Designing a minibinder against a phage tail protein

The starting design is a 79-residue minibinder that lays its third and fourth helices against a phage tail protein from Gammaproteobacteria.

Target sequence: MAAAALVRRDERLAQAALRIAPLQDAVDTDQAFKAEVQQLRLWKNYRVDLNRIDQQDGFPTSVAWPIEPASSES

Starting design: DEEELRRAVAAIARADREEIRRLIREGARIARRALRRARSRQERRRYIQLVYRAVSRVYDRFGSIDEADDLLDYVAKYD

This is the structural model for those sequences.
């Protein structure tokens, strides 16, 4: 039960990293827009919440999974 | 204008939790003045980008701060 939950967490961490990298690059190179700054914050918060699932009362059998940030349109 | 804004952004980047809201408010005042005085879209865009980077760093260090949200929303109007 715990191992399976951590595997799922790690999969979601990898997906988050793929979303964060280009957003961080845009900010770091002074090319970002407001939406990208906001998305970067949301994805980083999501990653923090993922790393803390083992601190939930229901871990590992009833994990409240963080919800992925919504995509922002133009 | 740009030099003053860069110093304000740098101060925000170094601020501790007790100072951060005050420094963001001061930086907002400086940014507002700089944006009003900007003579080109390119100059305005540069100022906005400095603020975006500073706000992103505040989020990294301190999480949710209303003053940072307000500053982000304000400068985005000129973008």
């Amino acid at each position: 039960m715990a191992a399976a939950a951590l595997v799922r967490r790690d999969e979601r961490l990898a997906q988050a990293a793929l979303r964060i990298a280009p957003l961080q690059d845009a900010v770091d190179t002074d090319q970002a827009f407001k939406a990208e700054v906001q998305q970067l914050r949301l994805w980083k918060n999501y990653r923090v919440d993922l790393n803390r699932i083992d601190q939930q009362d229901g871990f590992p059998t009833s994990v409240a999974w963080p919800i992925e940030p919504a995509s922002s349109e133009s | 204008d740009e030099e003053e804004l860069r110093r304000a952004v740098a101060a925000i980047a170094r601020a501790d939790r007790e100072e951060i809201r005050r420094l963001i408010r001061e930086g907002a005042r400086i940014a507002r003045r700089a944006l009003r005085r900007a003579r080109s879209r390119q100059e305005r865009r540069r100022y906005i980008q400095l603020v975006y980077r500073a706000v992103s760093r505040v989020y990294d260090r301190f999480g949710s701060i209303d003053e940072a949200d307000d500053l982000l929303d304000y400068v985005a109007k000129y973008d």

On binder helix 3, Arg45 and Gln49 meet the target loop spanning Asp30 to Phe33. Binder Tyr52 lies against target Ala32, Phe33, Lys34 and Val37, while binder Arg53 and Asp60 form salt bridges with target Asp30 and Lys44, respectively. Helix 4 faces target Lys34, Val37, Gln38 and Arg41. All structures and binding outcomes here are computational estimates, and none has been measured.

1. Arg45Tyr with Gln49Asp is predicted to underperform the starting design by a wide margin. The original residues hydrogen-bond to the target loop's backbone and rest against its Phe33 and Asp30, whereas the candidate has no reliable bound arrangement. An aspartate beside target Asp30 may be repelled, but the two mutations cannot be judged separately.

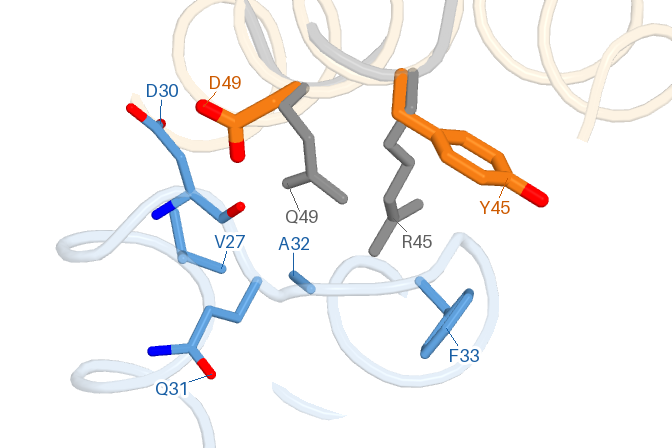
Arg45Tyr and Gln49Asp, laid onto the starting pose near target Asp30 to Phe33, with old side chains gray, new ones orange and target residues blue. Here and below, any dashes link polar atoms that lie close in one sampled model; the text goes by what most predictions agree on, which may be fewer bonds.

2. With Gln49Tyr and Arg53Gly in place, the binder is expected to bind far worse. Glycine removes the side chain that covers target Val27 and pairs with Asp30, while tyrosine brings a bulky ring to the target loop. Either could explain why the candidate cannot be placed with confidence.

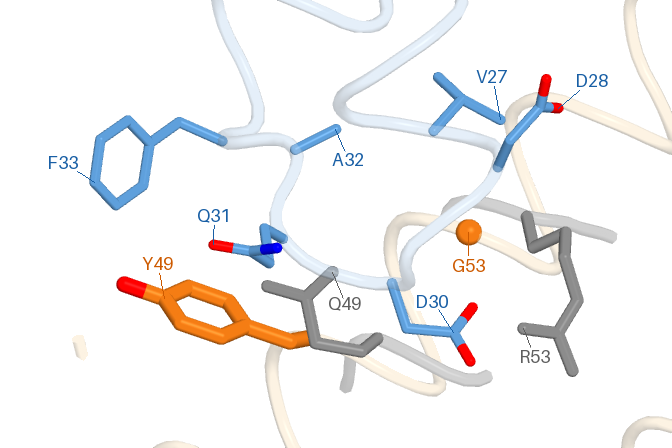
Gln49Tyr and Arg53Gly near target Val27, Asp30 and Ala32.

3. The Asp60Glu candidate's predicted affinity decreases. Aspartate forms a salt bridge with target Lys44, but glutamate only grazes it, and binder Leu72 loses contact with target Gln38. Since the charge is unchanged, the extra methylene probably misplaces the carboxylate.

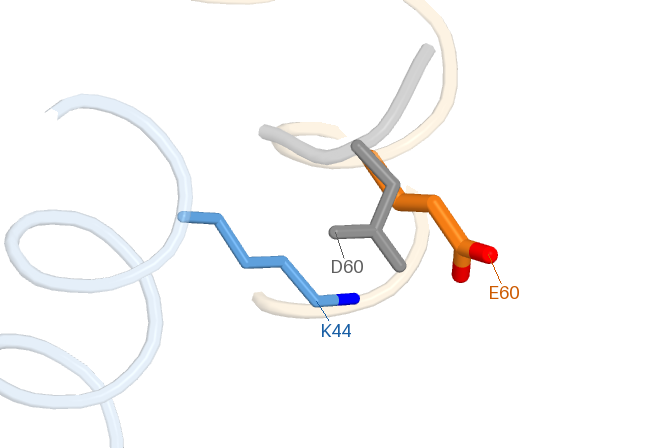
Asp60Glu beside target Lys44.

4. Against the best design so far, Leu72Arg is modelled to bind far more weakly. Leucine on helix 4 nestles among target Lys34, Val37 and Gln38; with arginine, no dependable complex emerges. A positive charge probably suits neither the nonpolar valine nor the basic residues around it.

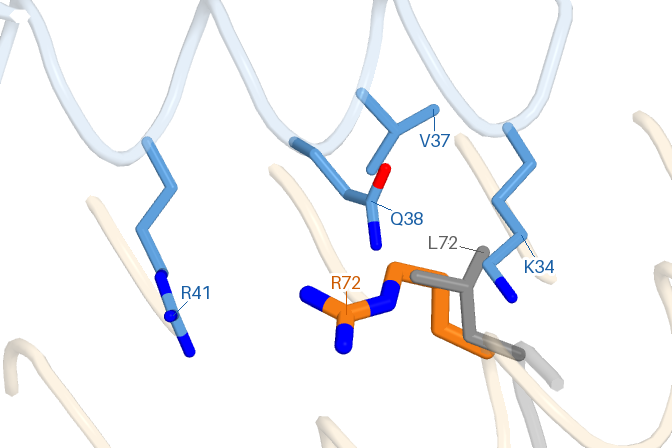
Leu72Arg among target Lys34, Val37, Gln38 and Arg41.

5. Arg53Gln is predicted to disfavor complex formation. Neutral glutamine cannot reproduce arginine's salt bridge to target Asp30 and has less length to lay over Val27. The binder's placement becomes uncertain, suggesting that the arginine helps anchor helix 3.

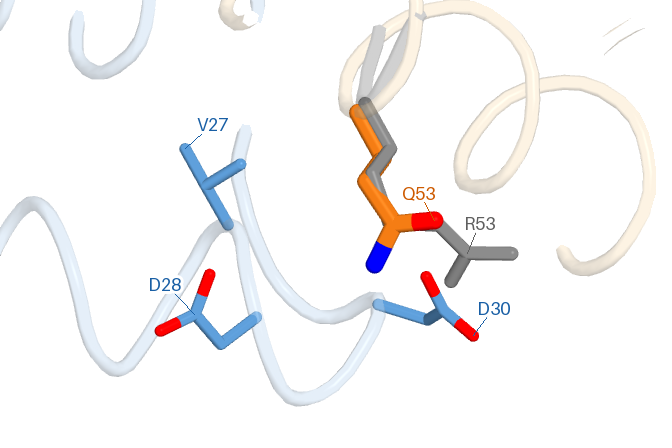
Arg53Gln near target Val27, Asp28 and Asp30.

6. The candidate carrying Arg53Met and Ala76Glu is computed to bind worse. Methionine could in principle cover target Val27 but has no charge to offer Asp30, and glutamate replaces a small helix 4 residue touching target Lys34. With no trustworthy pose, their separate effects are unclear. The starting design remains the best so far.

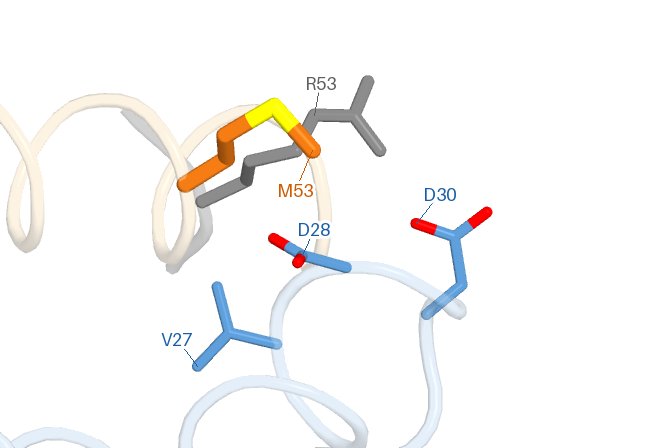
Arg53Met near target Val27, Asp28 and Asp30.

7. Tyr59Trp is predicted to outperform the starting design and is carried forward. Both rings lie against target Arg41 from helix 3, and the larger indole may give the arginine a broader surface to rest on. Elsewhere, binder Asp79 gains a hydrogen bond to the target Lys34 backbone, while binder Arg45, Tyr52 and Ser64 lose contacts with target Gln31, Ala32 and Arg41, respectively.

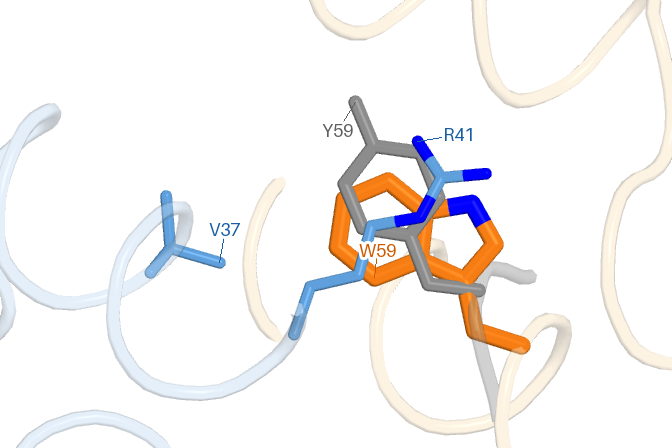
Tyr59Trp beside target Val37 and Arg41.

8. With Arg53Asn added, the binder is expected to bind worse than the Trp59 design. Asparagine still touches target Val27 and hydrogen-bonds to its backbone and to Asp30, and binder Gln49 gains a bond to the target Gln31 backbone. These neutral interactions apparently fail to repay the lost salt bridge.

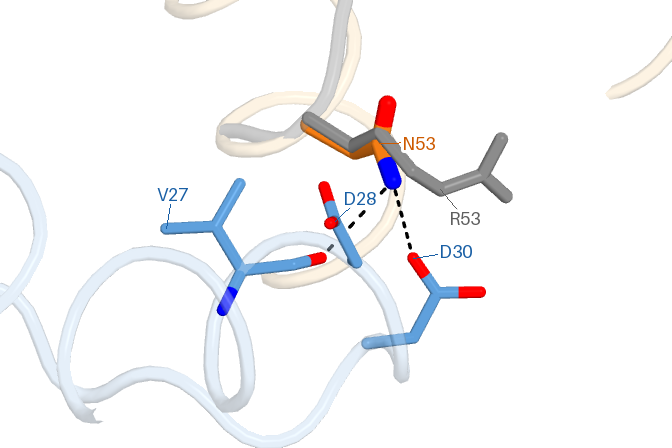
Arg53Asn near target Val27, Asp28 and Asp30.

9. The Gln49Arg candidate's computed affinity is roughly maintained, and the mutation is not kept. Like glutamine, arginine leans on target Asp30 and hydrogen-bonds to the Ala32 backbone. No salt bridge appears, so a nearby opposite charge does not guarantee a gain.

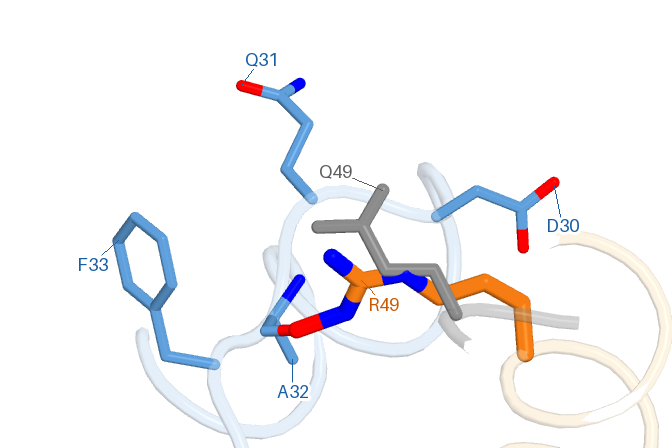
Gln49Arg beside target Asp30, Gln31, Ala32 and Phe33.

10. Compared with the best design so far, Ser56Met is predicted to bind far more weakly. Serine on helix 3 only brushes target Val27, Leu40 and Lys44, whereas methionine presses against Val27, Leu40 and Arg41. The added contacts do not explain the loss, though the longer side chain may crowd a closely fitted spot.

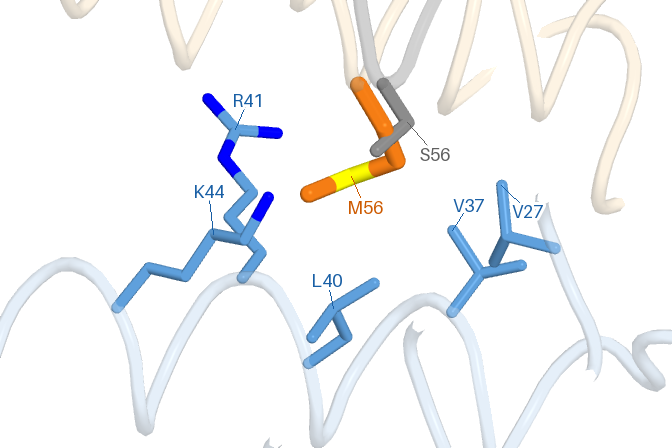
Ser56Met among target Val27, Leu40, Arg41 and Lys44.

11. Asp69Gly is expected to leave complex formation about the same and is not adopted. Helix 4 loses its salt bridge to target Arg41, and binder Asp79 its bond to the target Lys34 backbone. New contacts may compensate: binder Asp73 pairs with target Lys34, and binder Gln49 and Tyr52 engage target Gln31 and Ala32.

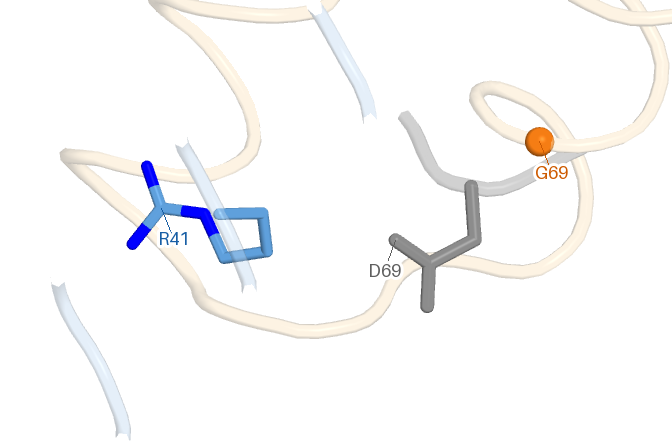
Asp69Gly beside target Arg41.

12. The Asp79Glu candidate is modelled to bind better, and Glu79 joins Trp59 in the best design so far. This terminal residue keeps its packing and backbone hydrogen bond with target Lys34 and now also reaches Phe33. The extra methylene probably supplies the reach.

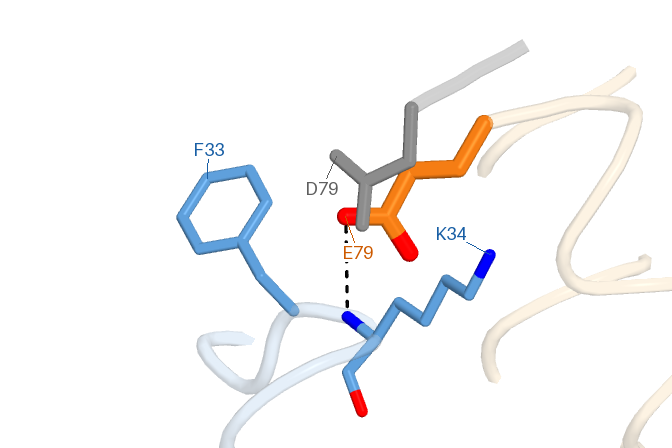
Asp79Glu beside target Phe33 and Lys34.

13. Gln49Met is predicted to roughly match the best design so far, and glutamine stays. Methionine retains the contact with target Asp30 but gives up the hydrogen bond to the Ala32 backbone, which suggests that this bond contributes little on balance.

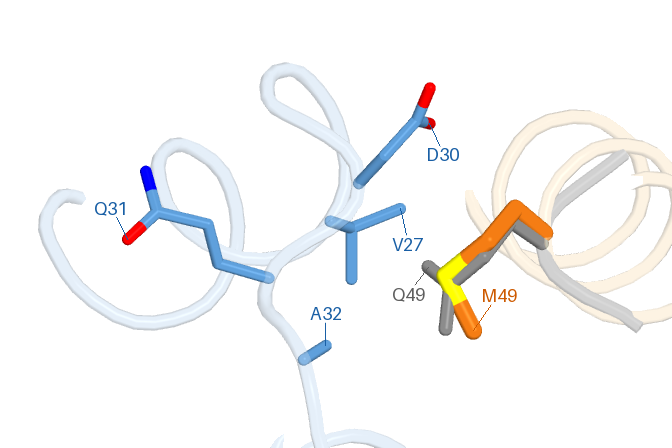
Gln49Met near target Val27, Asp30 and Ala32.

14. With Ala76Tyr in place, the binder is expected to bind worse. Tyrosine extends alanine's contact with target Lys34 to Gln38, and binder Ser64 gains a hydrogen bond to target Asn45. However, binder Glu79 comes away from target Phe33, so the ring may disturb the fit at the end of helix 4.

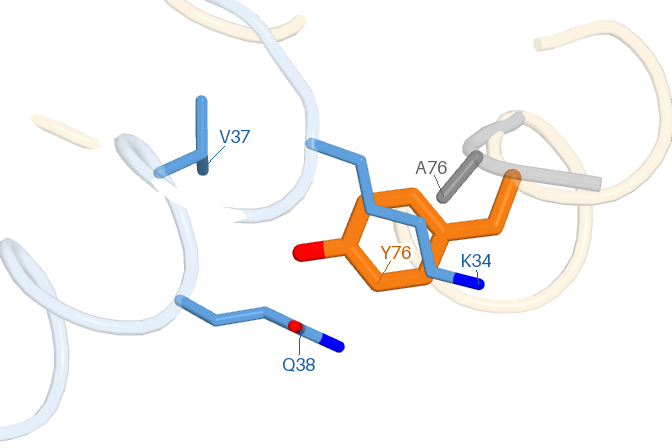
Ala76Tyr near target Lys34, Val37 and Gln38.

15. The predicted affinity of the candidate with Arg57Lys and Leu72Lys decreases. Arg57 on helix 3, although close to the like charge of target Lys44, touches Gln24 and pairs with Asp28; lysine makes no lasting contact. Lys72 still meets target Val37 and adds a hydrogen bond to Gln38. Among other shifts, binder Trp59 and Asp60 lose packing against target Leu40 and Lys44. Either the lost salt bridge or the new charge at position 72 could be responsible.

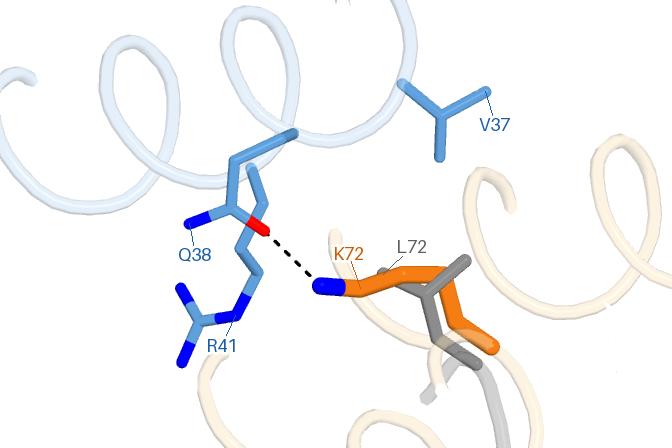
Leu72Lys near target Val37, Gln38 and Arg41.

16. Against the best design so far, Leu72Phe with Asp73Phe is computed to bind more tightly, and both are carried forward. Leucine here touches only target Val37, while Phe72 also covers Gln38. Asp73 scarcely reaches target Gln38, while Phe73 lies against Arg41. Broader aromatic packing along helix 4 may outweigh binder Trp59's lost contact with target Leu40, though neither mutation can be credited alone.

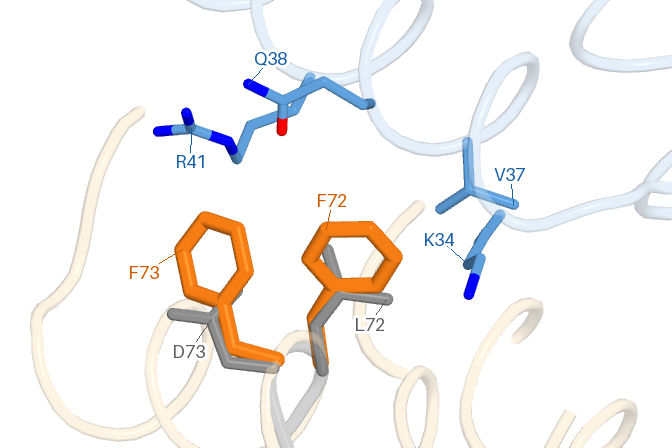
Leu72Phe and Asp73Phe near target Lys34, Val37, Gln38 and Arg41.

17. Arg53Asn with Asp69Asn is predicted to disfavor complex formation. Asn53 trades the salt bridge for hydrogen bonds to target Asp30 and the Val27 backbone, and Asn69 lets go of target Arg41. Binder Arg45 and Gln49 gain contacts on the target loop, but binder Ser56 loses its hydrogen bonds and Arg57 its salt bridge. Candidates 8 and 11 point to position 53 as the likelier cause.

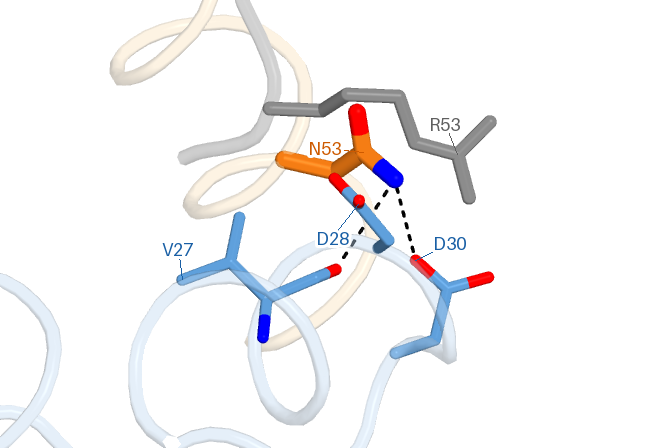
Arg53Asn beside target Val27, Asp28 and Asp30.

18. Trp59Asp with Asp60Tyr is expected to fall far short of the best design so far. The mutations remove an indole spanning target Val37, Arg41 and Lys44, along with a carboxylate paired with Lys44 and Arg47. No convincing bound arrangement remains, and either loss could account for that.

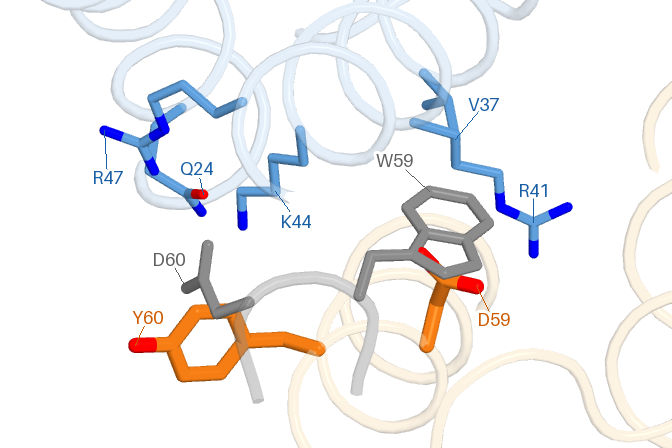
Trp59Asp and Asp60Tyr near target Val37, Arg41, Lys44 and Arg47.

The best design overall is candidate 16, which carries Tyr59Trp, Leu72Phe, Asp73Phe and Asp79Glu. Its interface is modelled with confidence, and it is predicted to bind far better than the starting design.

Final design: DEEELRRAVAAIARADREEIRRLIREGARIARRALRRARSRQERRRYIQLVYRAVSRVWDRFGSIDEADDLFFYVAKYE

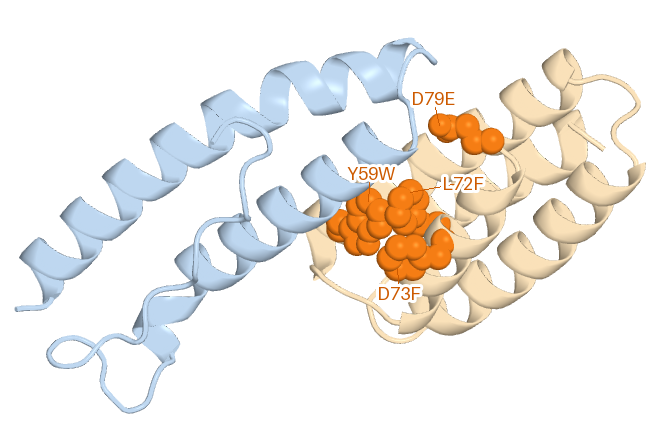
The final complex, with the target pale blue, the binder pale orange and the side chains that differ from the start as orange spheres.

Against this target, the predictions favor aromatic packing flanked by well-placed charges. On binder helix 3, they favor arginine at 53 for target Val27 and Asp30, tryptophan at 59 over target Arg41, and the short aspartate at 60 for target Lys44 and Arg47. Binder Tyr52, the small Ser56 and Arg57 complete that face, although Tyr52 is never varied and Arg57 never alone. On helix 4, they favor phenylalanines at 72 and 73 together, covering target Val37, Gln38 and Arg41, followed by a small residue at 76 and a terminal glutamate that reaches target Phe33.

Binder position 49 tolerates arginine or methionine, and 69 tolerates glycine, with little predicted change. The changes to avoid, by these predictions, are neutralizing position 53, lengthening the acid at 60, adding bulk at 56 or 76, and placing a positive charge, especially arginine, at 72.